# Editing a nanobody against the enamine deaminase RidA

The target is the enamine deaminase RidA from an unclassified Arthrobacter.

Target sequence: MKRKLEAATVGPFSAGIISDGICYLSAQGGLDPMTGDVVPGGIRAETRQAMENIAAILASGGMTLDDVLTVTCYLTDISEWPAMNEEYASHFGADQILPARTAVAVAALPLNLRIEIAATARAPR

Starting nanobody, numbered sequentially along the chain: QVQLQESGGGLVQAGGSLRLSCAASGSTSSILFMGWYRQAPGKQREFVAISYGGGTLYAGSVKGRFTISRDNAKNTVYLQMNSLEPEDTAVYYCNVHDRHKMYWGQGTQVTVSA

Structure prediction before any mutation:
């Protein structure tokens, strides 16, 4: 049965959808969840905030980053990939099985974000 | 190891307010997220609110009525519940976690009478 995560959103989408033991998360950018502003500090700061936003939304459904199965990173400037990758890696444990990942460049992201990160996760049934 | 102690539950009439508290002790330096969940009779435990990185996330059903706040010096999270309705009746659980492991309190009962 399809169900949504109860985390509130401000747009025409759910924060995440659970069906058949999988959670499909809306992509998250480096936005301050209180103000909606892009956090200062460039790609590293935006990546950190996006990962924290993902972790918080997962927590609303009883999940953690250990449950993440797939990740897609959408960058507006592929030259920032090494800096993004260093920050991204810091969110996972040394012995954790890492999610499958794709990273690609796109022409633009909303709100002039440098990165958005989409994810899927295993979910409690 | 993290230990959690909730307090502040009770009986209140509809329209009333309660403030819940949860103090974390033990290995608290790794805690990134502190929050609240609830479980009504016959229902699954559901998300209420979480505090992280100076920000908050609320369930749609409580946004505007409930306010989460946090005192990092005391490792304590609060839930101010205003405009309570009978459907808010539940056991409220404190939850804290790093990015990978969750810790749960024993729960505190909130009962909202019509």
């Amino acid at each position: 049965m399809k169900r949504k995560l109860e985390a509130a959103t401000v747009g025409p989408f759910s924060a995440g959808i659970i069906s058949d033991g999988i959670c499909y998360l809306s992509a998250q950018g480096g936005l301050d969840p209180m103000t909606g502003d892009v956090v200062p500090g460039g790609i590293r700061a935006e990546t950190r905030q996006a990962m924290e936003n993902i972790a918080a939304i997962l927590a609303s459904g009883g999940m953690t980053l250990d449950d993440v199965l797939t990740v897609t990173c959408y960058l507006t400037d592929i030259s920032e990939w090494p800096a993004m990758n260093e920050e991204y890696a810091s969110h996972f444990g040394a012995d954790q099985i890492l999610p499958a990942r794709t990273a690609v460049a796109v022409a633009a992201l909303p709100l002039n974000l440098r990165i958005e990160i989409a994810a899927t996760a295993r979910a409690p049934r | 190891q993290v230990q959690l102690q909730e307090s502040g539950g009770g009986l209140v009439q509809a329209g009333g307010s309660l403030r819940l508290s949860c103090a974390a002790s033990g290995s608290t330096s790794s805690i990134l997220f502190m929050g609240w969940y609830r479980q009504a009779p016959g229902k699954q435990r559901e998300f209420v609110a979480i505090s992280y990185g100076g920000g908050t996330l609320y369930a749609g059903s409580v946004k505007g009525r409930f306010t989460i706040s946090r005192d990092n010096a005391k490792n304590t999270v609060y839930l101010q519940m205003n405009s309570l309705e009978p459907e808010d009746t539940a056991v409220y659980y404190c939850n804290v976690h790093d990015r990978h492991k969750m810790y749960w309190g024993q729960g505190t009962q909130v009962t909202v009478s019509a």

All structures and outcomes here are computed rather than measured, so experiments might tell a different story.

1. What happens when L57G removes a side chain from the binder's CDR2 loop? The variant ranks far lower than the starting design, which serves as the reference. L57 rests against target A7, A56 and I57, whereas the glycine variant cannot be placed reliably on the target. This nonpolar patch probably needs a hydrophobic side chain to cover it.

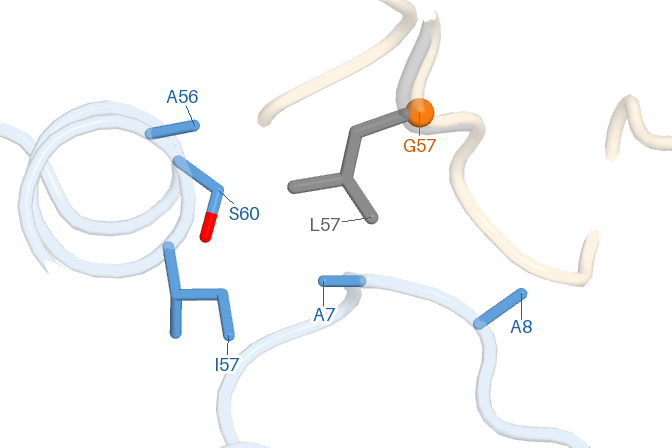
L57G laid onto the earlier design's pose, with the old side chain in gray, the new residue in orange and target A7, A8, A56, I57 and S60 in blue. Each close-up shows one of several predicted models, with close polar atoms joined by dashes; some don't hold up in repeat predictions, and the text doesn't count them.

2. How does G54P, also in CDR2, fare? It is disfavored by the calculation. G54 only grazes target M34, yet with proline the binding arrangement becomes uncertain. There is little contact to lose, so the loop may depend on glycine's small size or backbone freedom.

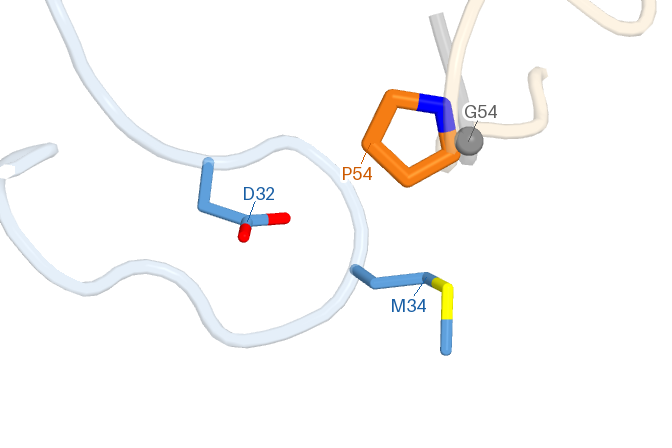
G54P beside target D32 and M34.

3. What does H97V do in CDR3? It ranks lower. H97 lies against target A59, and with valine no dependable complex emerges. The branched side chain may fit poorly here, though the contacts do not establish a cause.

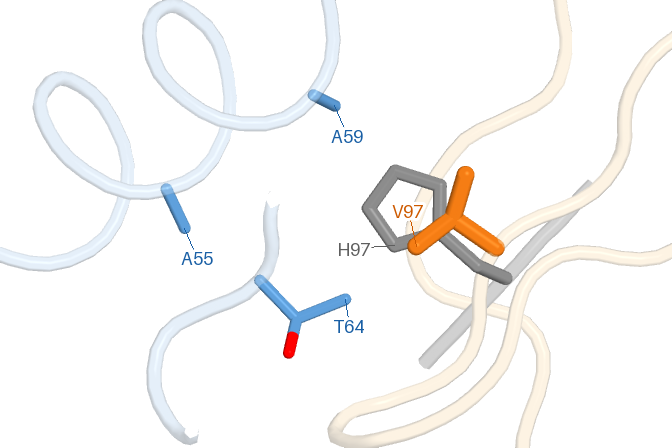
H97V with target A55, A59 and T64.

4. Does the charge brought by Y52R suit CDR2? The edit is computed to be strongly unfavorable. Y52 lies across target P33, E52, N53 and A56 and hydrogen-bonds to N53. Arginine could in principle pair with target E52, but the variant has no clear placement, suggesting that the aromatic ring's fit matters more.

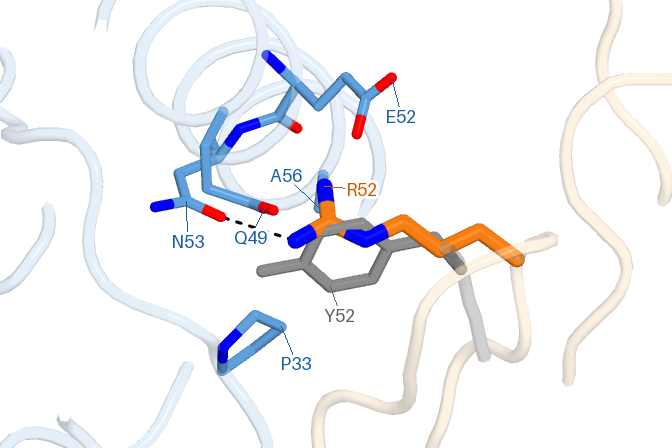
Y52R among target P33, Q49, E52, N53 and A56.

5. What about Y52P at the same site? It too ranks far lower, and its position on the target is unresolved. Proline offers neither tyrosine's broad face nor its hydroxyl, and it may also distort the backbone.

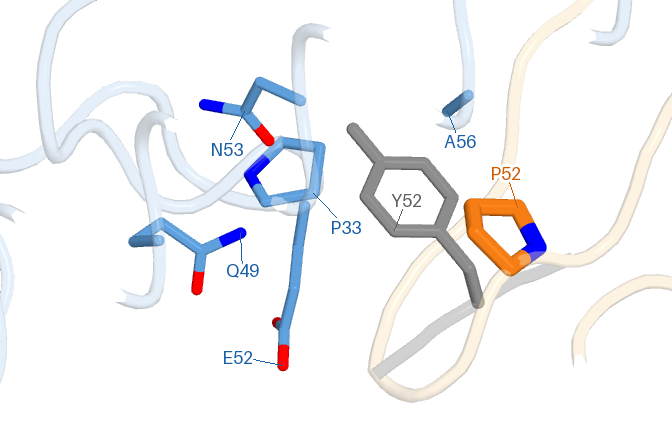
Y52P among target P33, Q49, E52, N53 and A56.

6. What follows from exchanging another CDR2 tyrosine, with Y58M? The edit is computed to be favorable, and the variant becomes the reference. Both residues make the same backbone-to-backbone hydrogen bond with target A8, which requires no particular side chain. The contacts therefore suggest why methionine is tolerated, but leave the gain unexplained.

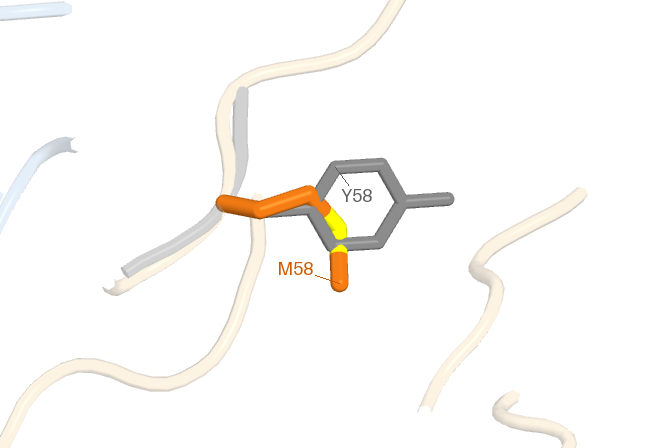
Y58M, with no target residue close enough to be drawn.

7. How does the design respond to a larger CDR2 side chain, I50Y? It ranks far lower, so isoleucine stays. I50 touches target A59, while the tyrosine variant gives no trustworthy arrangement. The ring may lack room among its present neighbors.

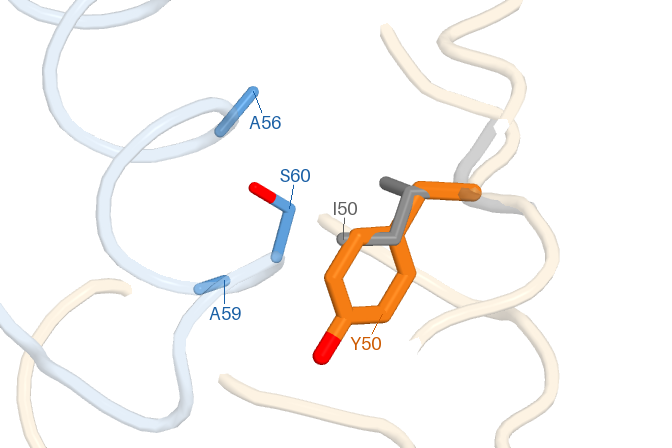
I50Y near target A56, A59 and S60.

8. What comes of trimming a CDR3 side chain with H97A? The calculation favors it, and it joins Y58M in the reference. A97 gives up histidine's contact with target A59 and finds no steady replacement. Elsewhere, binder Y37, R99 and H100 gain packing against target S60, H91 and F92, respectively. Alanine may let its neighbors settle in a way that the bulkier valine does not.

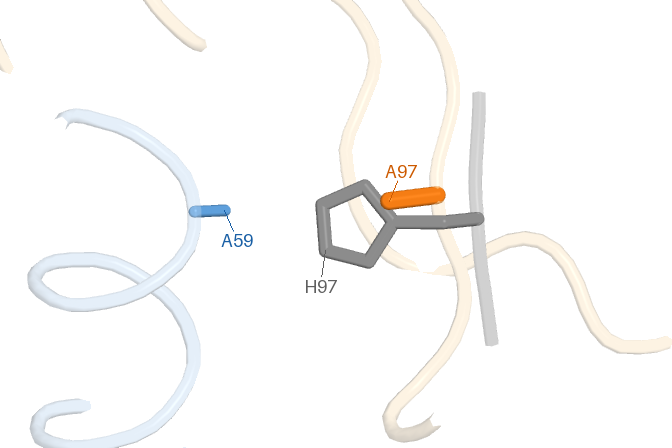
H97A beside target A59.

9. Does removing a single carbon, with I50V, make a difference? Yes, it is strongly disfavored by the calculation. I50 now touches both A59 and S60 on a target helix, and with valine the docking becomes doubtful. The shorter side chain plausibly leaves a gap against that helix.

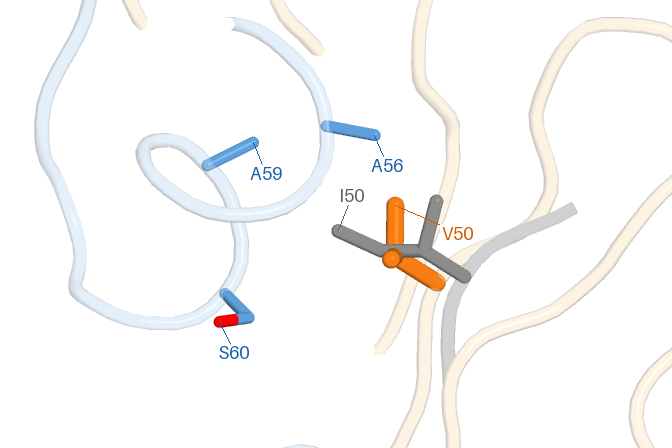
I50V near target A56, A59 and S60.

10. What if G54F adds an aromatic ring to CDR2? The variant ranks far lower. Phenylalanine packs against target M34, which glycine hardly reaches, but the salt bridge between binder R99 and target E52 disappears. The local contact may come at the expense of the wider fit, and as with proline, the loop seems to prefer glycine.

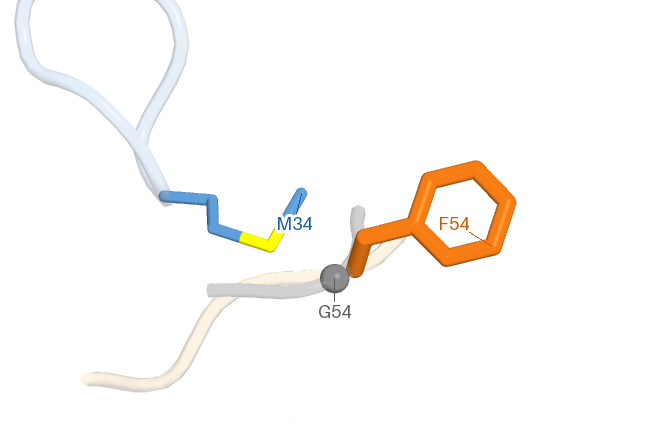
G54F beside target M34.

11. How does the same exchange play out next door, as G55F? It is computed to be highly unfavorable. G55 just brushes target P33 and M34, and the phenylalanine variant cannot be positioned with confidence. The ring may crowd this target loop or strain the CDR2 turn.

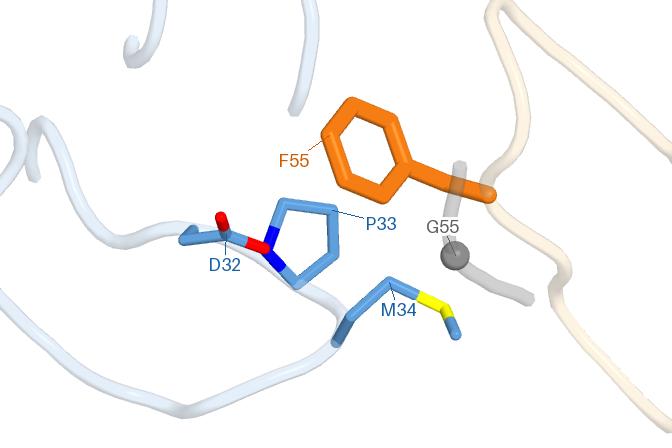
G55F with target D32, P33 and M34.

12. What does I50Y do now that the binder carries A97? It ranks higher and is carried into the reference. Y50 keeps isoleucine's packing against target A59 and S60 and adds a hydrogen bond to that alanine's backbone. Binder Y37 gains a bond to the backbone of target G62, while binder F47 and M102 lose contact with target E6 and T64, respectively. Only H97A separates this variant from that of step 7, so the effect of tyrosine depends on position 97, perhaps because alanine frees space for the ring.

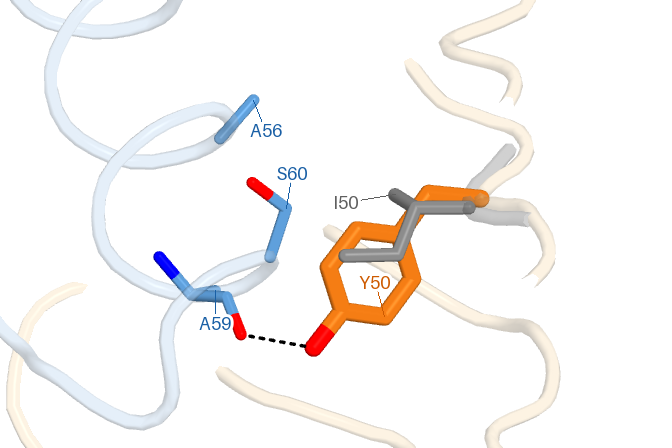
I50Y in the binder carrying A97, near target A56, A59 and S60.

13. Can position 55 take a nonaromatic side chain, as in G55L? The calculation strongly disfavors it. Glycine's glancing contact with target P33 and M34 gives way to an ill-defined complex. Since leucine and phenylalanine behave alike, the likely trouble is bulk or lost flexibility.

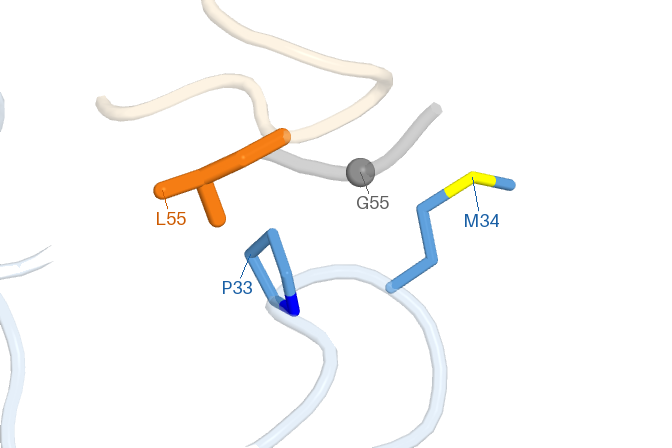
G55L with target P33 and M34.

14. What is the effect of enlarging the ring with Y50W? The design ranks far lower. Y50 fits against target A59 and S60 and bonds to the former's backbone, whereas tryptophan yields no convincing placement. It lacks the hydroxyl and may be too wide even with A97 present.

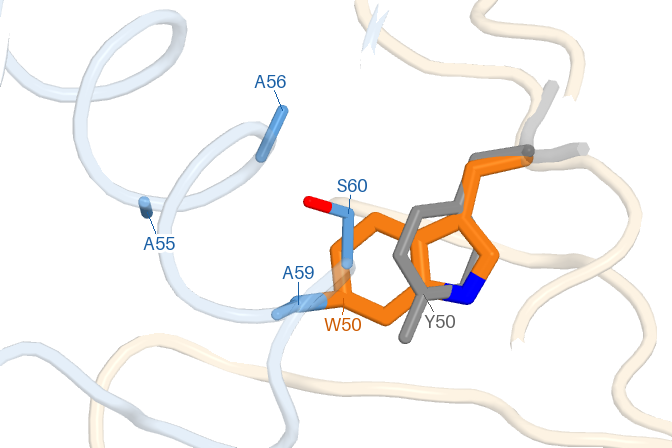
Y50W near target A55, A56, A59 and S60.

15. How does H100Y fare in CDR3? It is computed to be strongly unfavorable. Both residues touch target F92 and hydrogen-bond to the backbone of target H91. Tyrosine adds bonds to target Q96 and the G93 backbone, but loses histidine's packing and hydrogen bond with target D66. Binder F33 also gains contact with target A59, while binder Y37 stops packing against target S60. The new interactions apparently cannot make up for those lost.

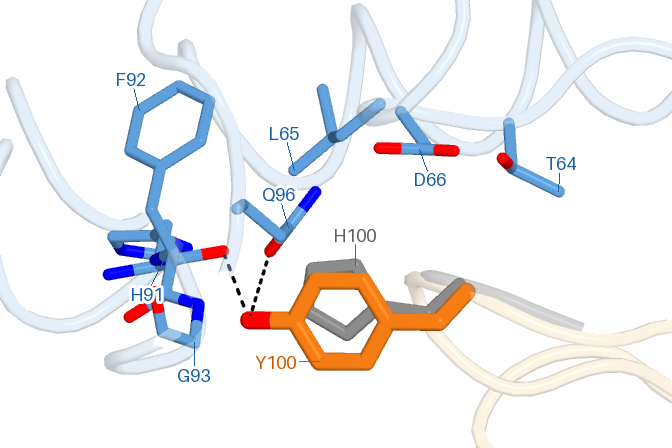
H100Y among target T64, L65, D66, H91, F92, G93 and Q96.

16. Is one hydrophobic residue as good as another in L57M? The variant ranks lower. Methionine meets the same target residues as leucine, A7, A56 and I57, and binder F33 gains contact with target A59. These contacts do not account for the drop, though methionine's more flexible chain may cost more to hold in place.

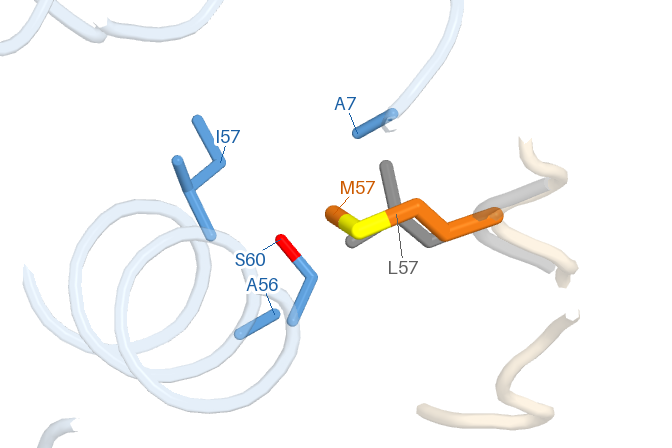
L57M with target A7, A56, I57 and S60.

17. What does a small polar residue do in H100T? It is heavily disfavored by the calculation. Threonine only skims target T64 and Q96, giving up histidine's contacts with target D66, H91 and F92. Binder Y37 again loses its packing against target S60. Both replacements for H100 forfeit that packing and the D66 bond, so either loss may matter.

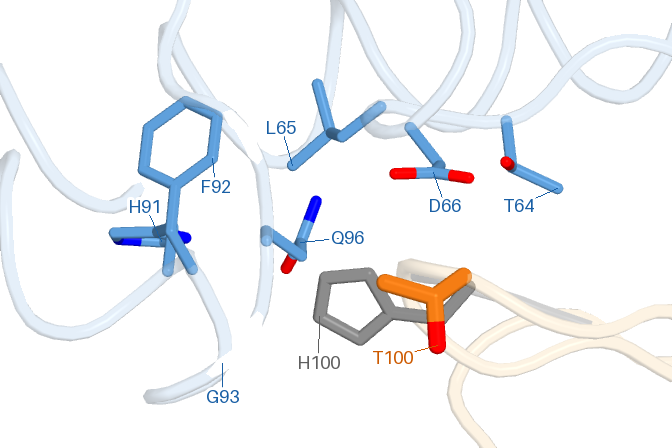
H100T among target T64, L65, D66, H91, F92, G93 and Q96.

The best design overall is the reference from step 12, I50Y/Y58M/H97A. It ranks far higher than the start, and its interface is predicted with confidence.

Final sequence: QVQLQESGGGLVQAGGSLRLSCAASGSTSSILFMGWYRQAPGKQREFVAYSYGGGTLMAGSVKGRFTISRDNAKNTVYLQMNSLEPEDTAVYYCNVADRHKMYWGQGTQVTVSA

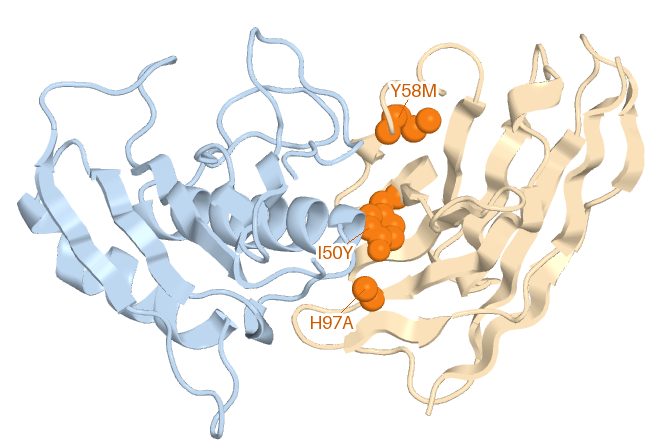
The final complex, with the target in pale blue, the binder in pale orange and the side chains of I50Y/Y58M/H97A as orange spheres.

The predictions favor a binder that closely covers the target helix around N53 to S60. Binder Y52 supplies a ring and a hydrogen bond to target N53, while L57 puts a branched hydrophobic chain on target A7, A56 and I57. Tyrosine at binder position 50 bonds to the backbone of target A59, and is favored with a small alanine at 97 but not with histidine there. Binder F33, Y37, F47 and M102 complete this surface, although no step tests them.

Polar contacts flank the helix. On one side, binder R99 forms a salt bridge with target E52, and histidine is the preferred residue of those tried at 100, where it reaches target D66 and H91. On the other, binder M58 and G60 pair through their backbones with target A8 and E6, with methionine ranking above tyrosine at 58.

The calculation disfavors replacing the binder's glycines at 54 and 55 with the larger residues tried, removing the ring at 52, exchanging L57 for glycine or methionine, and putting valine or tryptophan at 50. Added contacts alone do not ensure a higher rank, and a disfavored edit can be worth another try once its surroundings change.